# Side-chain changes in a minibinder against a NIPSNAP domain

The target was a NIPSNAP domain-containing protein from Gammaproteobacteria, possibly one domain of a longer chain.

Target sequence: MATYHLRRYFLASDDATIAYLDIWHAHVASLAALNIATEGFFTVAERPREIVALLRFAEGANPEQAICDYMASPGFTQDMVGFDMTQIKHVEVQTLSPSVGSPLT

Starting minibinder: SRLERLRRKMEKHNPEVAEKIVKVFEELSDEPLELPFAKALRVLDDAMAEAKTDEEKASVKAIVELVVGFVRGVIASGNYDYLDPNN

Predicted starting complex, target first:
């Protein structure tokens, strides 16, 4: 059974949200290079400055170490070129395990 | 504290960069570790872009390795209170 992260990013402005959403297109590939699958990334209708991502980690991986390795990778560095990190106000991360009968395993 | 030990190691390479990195981790200590880590890496990318000599570039690279090692160590220990004097 794989482990998942539900990740919520809270942006300071509409422009930063658009920019970071664009970055998530690149993150799909850069995460995949580190064996981290992106099941989806989403906007939230009730909170237009929130981005949600659902990630799947390889079986046996430590998700926190995998994210650390990813953030230290050249792919993450390249993805974040030109992005103002002060625009990310807050990040929430929940670790999820698949339930019996869930389509994601 | 783990952060104070990191500061002392980074200062040997570049005190100004060390102070910026320490401030990021101090100010965001209540956030998930990845957020101050991402901001610290941005500080280091900017420092690398400004580095002019091979020695300056090597100093930035050494600090990158120290910050990555610090984050890995926090995760491995399971004790995320890196400001705690007893950690």
């Amino acid at each position: 059974m794989a482990t998942y992260h539900l990740r919520r990013y809270f942006l300071a402005s509409d422009d930063a949200t658009i920019a970071y959403l664009d970055i998530w297109h690149a993150h799909v590939a850069s995460l995949a290079a580190l064996n981290i699958a992106t099941e989806g990334f989403f906007t939230v209708a009730e909170r237009p400055r929130e981005i949600v991502a659902l990630l799947r980690f390889a079986e046996g991986a430590n998700p926190e170490q995998a994210i650390c390795d990813y953030m230290a990778s050249p792919g993450f560095t390249q993805d974040m070129v030109g992005f103002d990190m002060t625009q990310i106000k807050h990040v929430e991360v929940q670790t999820l395990s698949p339930s019996v009968g869930s389509p994601l395993t | 504290s783990r952060l104070e030990r990191l500061r002392r190691k980074m200062e040997k390479h570049n005190p100004e960069v060390a102070e910026k990195i320490v401030k990021v981790f101090e100010e965001l200590s209540d956030e998930p570790l990845e957020l101050p880590f991402a901001k610290a890496l941005r500080v280091l990318d900017d420092a690398m872009a400004e580095a002019k000599t091979d020695e300056e570039k090597a100093s930035v690279k050494a600090i990158v390795e120290l910050v990555v090692g610090f984050v890995r160590g926090v995760i491995a220990s399971g004790n995320y209170d890196y400001l705690d004097p007893n950690n």

The site on the target comprised a helical face (including E64, Q65, C68 and M71), a loop region around M85 and I88, and strands bearing R7 and H90. The 87-residue binder met it mainly through helices 3 and 4. All structures and binding outcomes here were computed, not measured. Each mutant was made from, and compared with, the best design so far, called the parent sequence.

## 1. E34A

Mutant E34A behaved in the model as a severely compromised binder. E34, in helix 3, had formed a salt bridge with target R7 and rested against target M71. With alanine, no reliable binding arrangement emerged, suggesting that the charge pair helped anchor the binder.

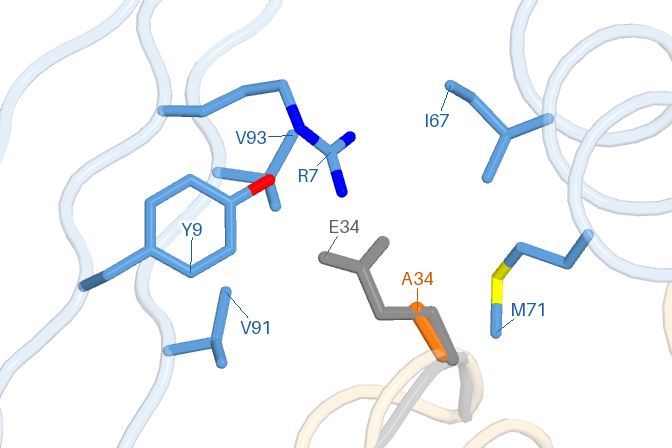
E34A overlaid on the parent's pose, with the old side chain gray, the new one orange, and target residues including R7 and M71 blue. Only one of the repeated predictions is pictured each time, with dashes for its possible hydrogen bonds; a bond that most other predictions lack is treated as absent in the text.

## 2. K39D+R72L

Given K39D+R72L, the model expected greatly diminished binding. K39 in helix 3 had lain against target M85, while R72 in helix 4 had made a salt bridge with target D69 and a backbone hydrogen bond with target Q65. The mutant could not be placed with confidence, and neither change could be blamed separately.

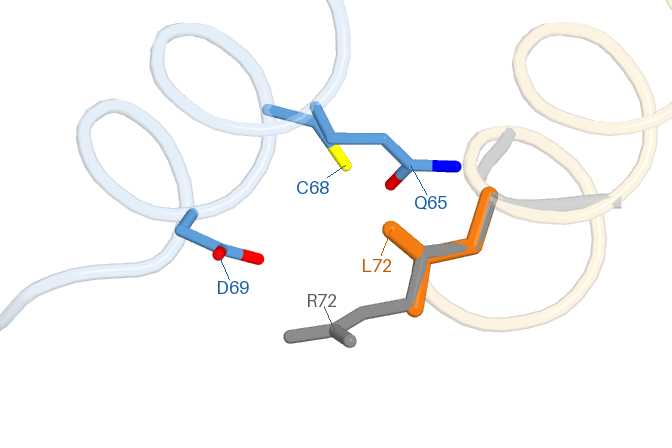
R72L overlaid on the parent's pose, beside target Q65, C68 and D69.

## 3. L35W

Benchmarked against the parent sequence, L35W ranked about equally for predicted binding. In helix 3, leucine had touched target I88, and tryptophan also reached K89, H90 and V91. Binder Y80 met target E64, but binder E31 lost its hydrogen bond to target H90. Gains and losses may have cancelled, and leucine stayed.

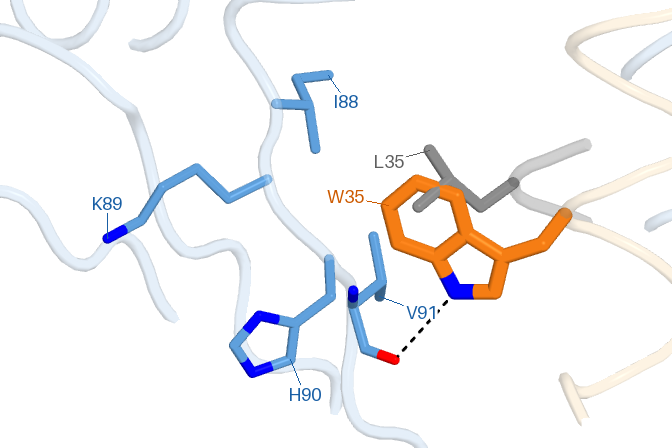
L35W with target I88, K89, H90 and V91.

## 4. I75K

The predicted affinity of I75K was far lower than that of the parent sequence. I75, in helix 4, had nestled against target E64 and Q65, and lysine left the binder's placement uncertain. A nearby glutamate was apparently not enough to make a flexible, charged chain a substitute for that packing.

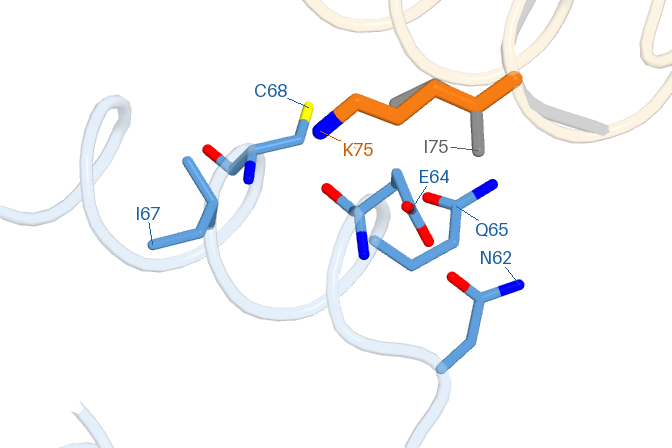
I75K overlaid on the parent's pose, near target E64, Q65 and C68.

## 5. A38L

When assessed, A38L outperformed the parent sequence in predicted binding. Alanine, in helix 3, had only grazed target M71, F76 and M85, whereas leucine settled against them. The larger nonpolar side chain probably filled spare room in this hydrophobic patch. A38L was carried forward.

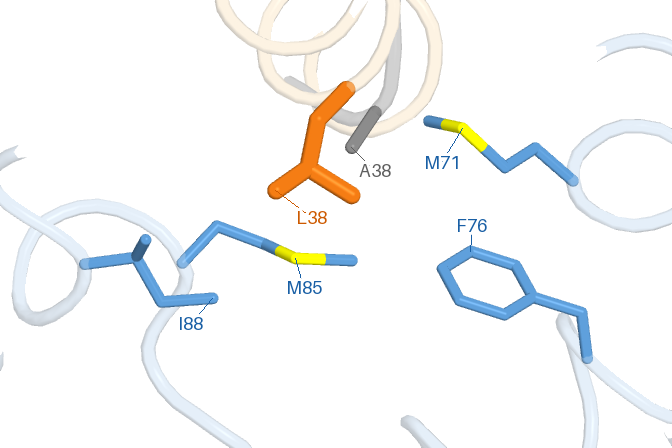
A38L among target M71, F76, M85 and I88.

## 6. V71N+Y80D

Mutant V71N+Y80D behaved as a poorer binder in the prediction. Position 71, in helix 4, still touched target C68, while loop position 80 lost its faint contact with target E64. A polar amide may have suited the cysteine less than valine did, or aspartate may have been repelled by the glutamate; the effects were not separated.

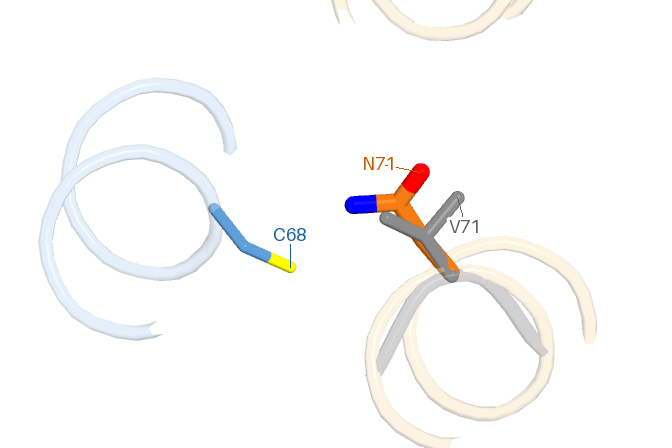
V71N beside target C68.

## 7. F37A

With F37A, the model expected binding to fall sharply. The ring of F37, in helix 3, had covered target C68 and M71, and without it no dependable complex was predicted. This nonpolar stretch of the target helix seemed to need far more cover than a methyl group offered.

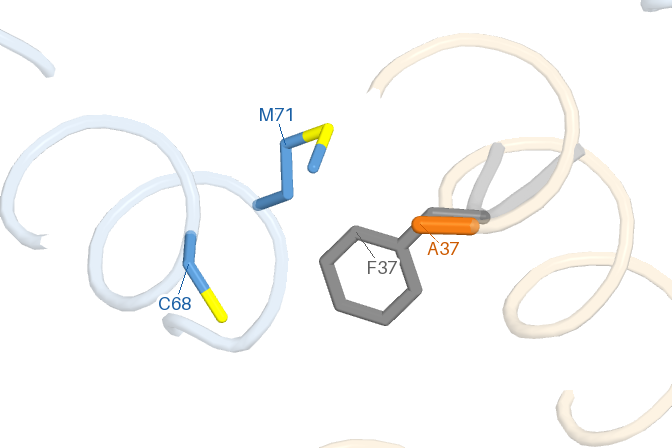
F37A with target C68 and M71.

## 8. I75V

Against the parent sequence, I75V ranked lower for predicted binding. Valine is just one carbon smaller than isoleucine, yet the packing against target E64 and Q65 gave way to an uncertain binding arrangement. Reach therefore appeared to matter at this position.

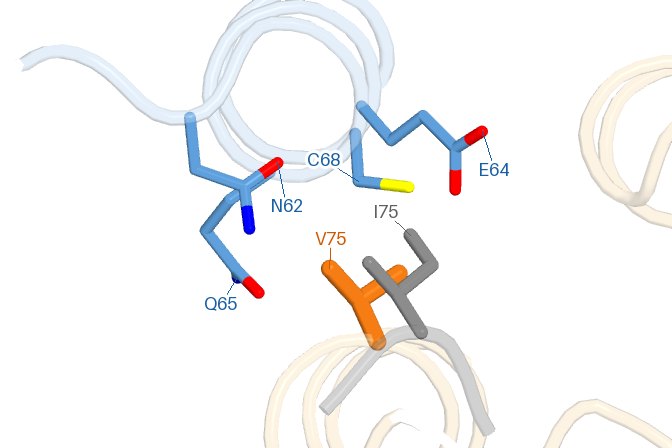
I75V near target N62, E64, Q65 and C68.

## 9. D45R

The modelled affinity of D45R was far higher than that of the parent sequence. Aspartate, in helix 3, had merely brushed target T77. Arginine hydrogen-bonded to the backbone of target M80 and F83, and binder R42 gained contact with target T86. Backbone carbonyls plausibly suited a long hydrogen-bond donor better than a short acid, though removing the aspartate may itself have helped. D45R was kept.

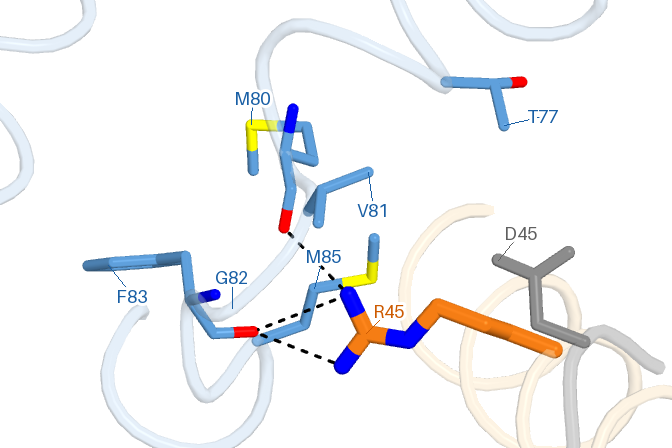
D45R with target T77, M80 and F83.

## 10. R42Q

On assessment, R42Q was predicted to outperform the parent sequence. Arginine, in helix 3, had leaned on target M85 and T86. Glutamine stayed against M85 and hydrogen-bonded to its backbone, and binder R45 now touched that methionine too. The smaller, neutral amide seemed to fit the target loop more closely, and it joined the parent sequence.

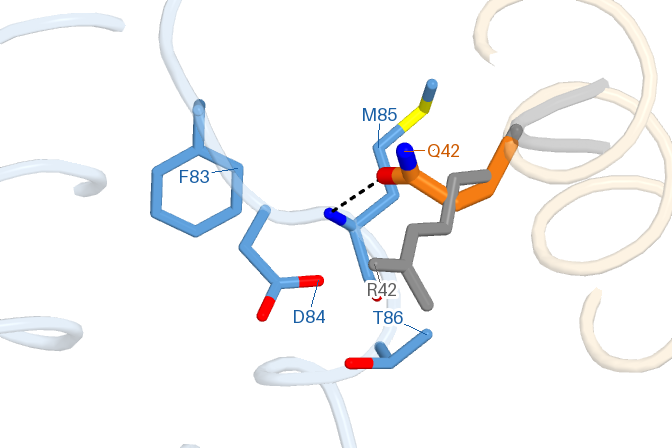
R42Q beside target D84, M85 and T86.

## 11. F37E

Mutant F37E behaved as a compromised binder in the model. Glutamate preserved the contact with target M71 but lost the one with target C68. Together with the alanine result, this suggested that the patch preferred a side chain both large and nonpolar.

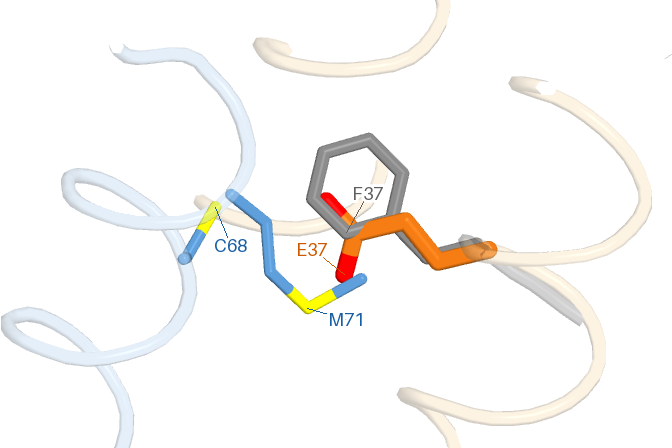
F37E with target C68 and M71.

## 12. E31R

Given E31R, the model expected essentially unaltered binding. This binder loop position hydrogen-bonded to target H90 with either side chain. Arginine also lay against the histidine, while binder R45 lost contact with target M85. The sign of the charge seemed unimportant here, and E31 stayed.

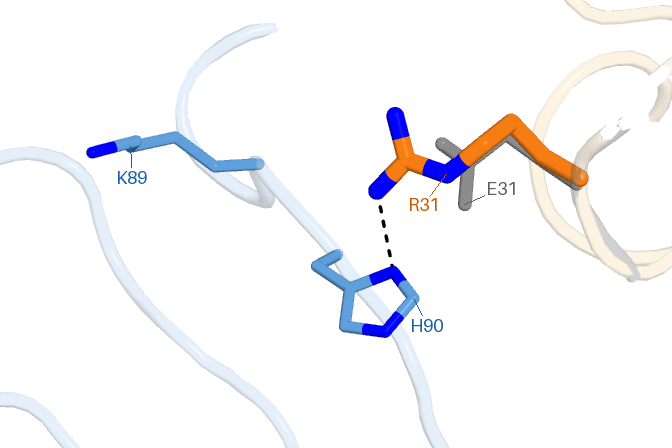
E31R beside target K89 and H90.

## 13. Q42Y+R72T

Benchmarked against the parent sequence, Q42Y+R72T ranked far lower for predicted binding. Tyrosine still touched target M85 but lost the hydrogen bond to its backbone. Threonine traded the salt bridge with target D69 for packing and a hydrogen bond with target Q65.

Elsewhere, binder L35, L38 and R45 lost their links to target K89, I88 and M80, respectively. New contacts from binder E34, L41 and Y80 evidently did not compensate. Both mutants lacking R72 had fared badly, hinting that its salt bridge mattered, but neither isolated it.

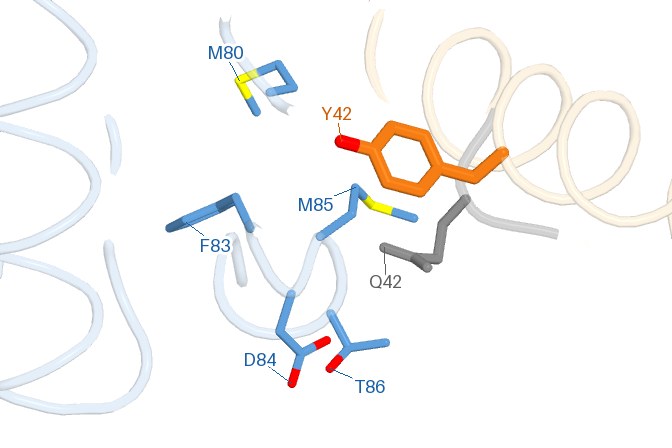
Q42Y near target M80, M85 and T86.

## 14. K39H+V64H

The computed affinity of K39H+V64H was higher than that of the parent sequence. K39 had only skimmed target T86 and I88, whereas histidine rested on T86 and hydrogen-bonded to the I88 backbone. Position 64, in helix 4, went from no lasting contact to a light touch on target A72. Binder L41 and Q42 gained contacts with target M85 and T86, respectively, while binder R45 lost its contact with M85.

The contacts pointed toward H39, but neither change was tested alone. Both were carried forward.

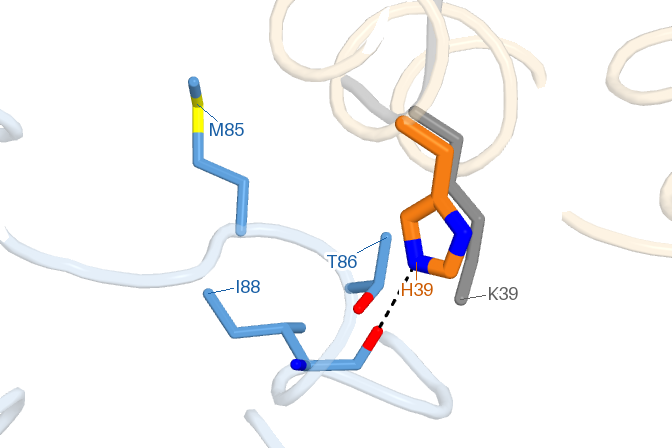
K39H with target M85, T86 and I88.

## 15. R45M

When assessed, R45M performed like the parent sequence in predicted binding. Methionine gave up the hydrogen bonds to the backbone of target M80 and F83 and lay against V81 and M85 instead, while binder L41 reached target F76. Nonpolar packing could apparently replace those bonds, so arginine's earlier gain may have owed much to length or to losing the acid. R45 was retained.

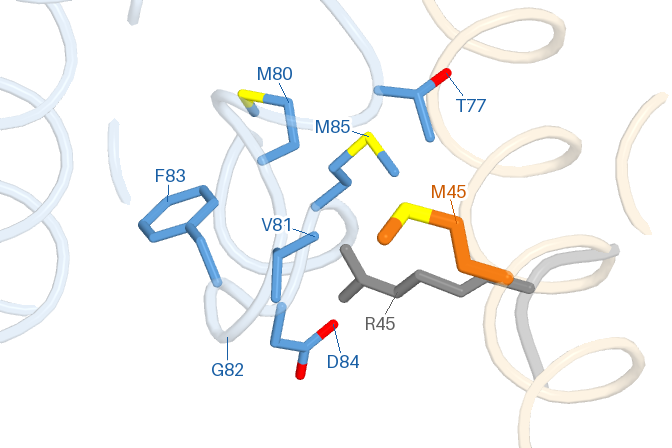
R45M among target M80, V81, F83 and M85.

## 16. H39W

Mutant H39W behaved in the model as a binder equivalent to the parent sequence. Tryptophan kept the contact with target T86 and the bond to the target I88 backbone, and reached target K89 without evident benefit. Both rings carry an NH donor, which may explain the tie. H39 stayed.

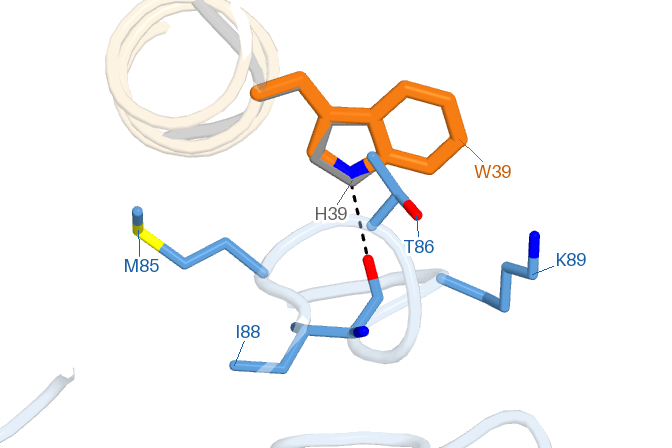
H39W beside target T86, I88 and K89.

## 17. I75Q

Given I75Q, the model expected binding to remain about the same. Glutamine preserved the packing against target E64 and Q65 and added hydrogen bonds to Q65 and the E64 backbone. Read alongside lysine and valine, which were tried on earlier parents, this suggested a need for an uncharged side chain of sufficient reach. I75 remained.

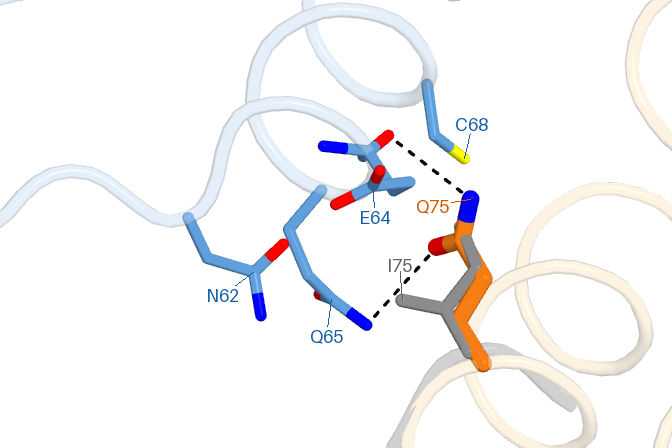
I75Q with target N62, E64, Q65 and C68.

## 18. Q42E+R45K

Compared with the parent sequence, Q42E+R45K ranked about equally for predicted binding. Glutamate kept the bond to the target M85 backbone and the contacts with M85 and T86, but came up against the like-charged target D84. Lysine bonded to the backbone of target M80 and F83 as arginine had, and added packing and a backbone bond at V81. Each change may have been neutral, or they may have offset each other. Neither was kept.

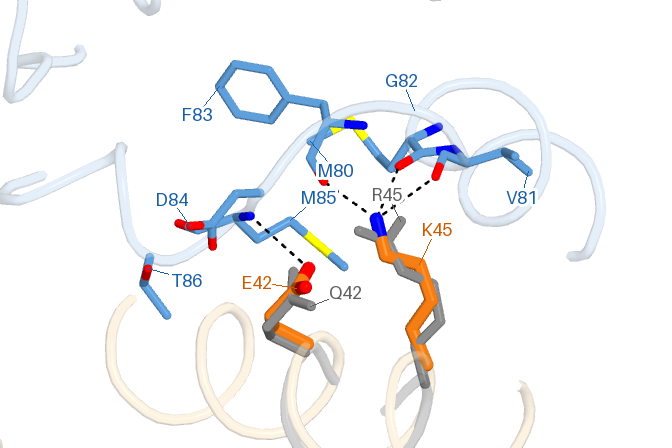
Q42E+R45K with target M80, V81, F83, D84 and M85.

## The final design and the target's preferences

The best design overall was mutant 14, carrying A38L+K39H+R42Q+D45R+V64H. Its predicted binding was far better than that of the start, and its interface was modelled with confidence.

Final sequence: SRLERLRRKMEKHNPEVAEKIVKVFEELSDEPLELPFLHALQVLRDAMAEAKTDEEKASVKAIHELVVGFVRGVIASGNYDYLDPNN

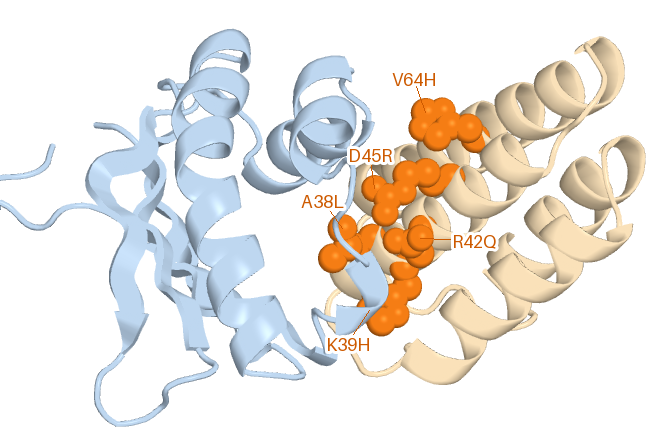
The final complex, with the target pale blue, the binder pale orange, and side chains that differ from the start as orange spheres.

The predictions favored a hydrophobic center on binder helix 3, with F37 covering target C68 and M71, and L38 filling the patch formed by target M71, F76 and M85. Beside it, they favored acidic E34 paired with target R7. Along the target loop, they preferred side chains able to bond to backbone: histidine or tryptophan at binder position 39, and glutamine at 42 (or glutamate, when paired with K45). Binder position 45 did best with a long side chain, either a hydrogen-bond donor or methionine.

On binder helix 4, the predictions favored isoleucine or glutamine at 75 and, on the evidence of paired changes only, valine at 71 and arginine at 72. Binder positions 31 and 35 tolerated the substitutions tried. The changes to avoid, according to the model, were trimming 34, 37 or 38 to alanine, placing an acid at 37 or 45, restoring arginine at 42, and putting valine or lysine at 75.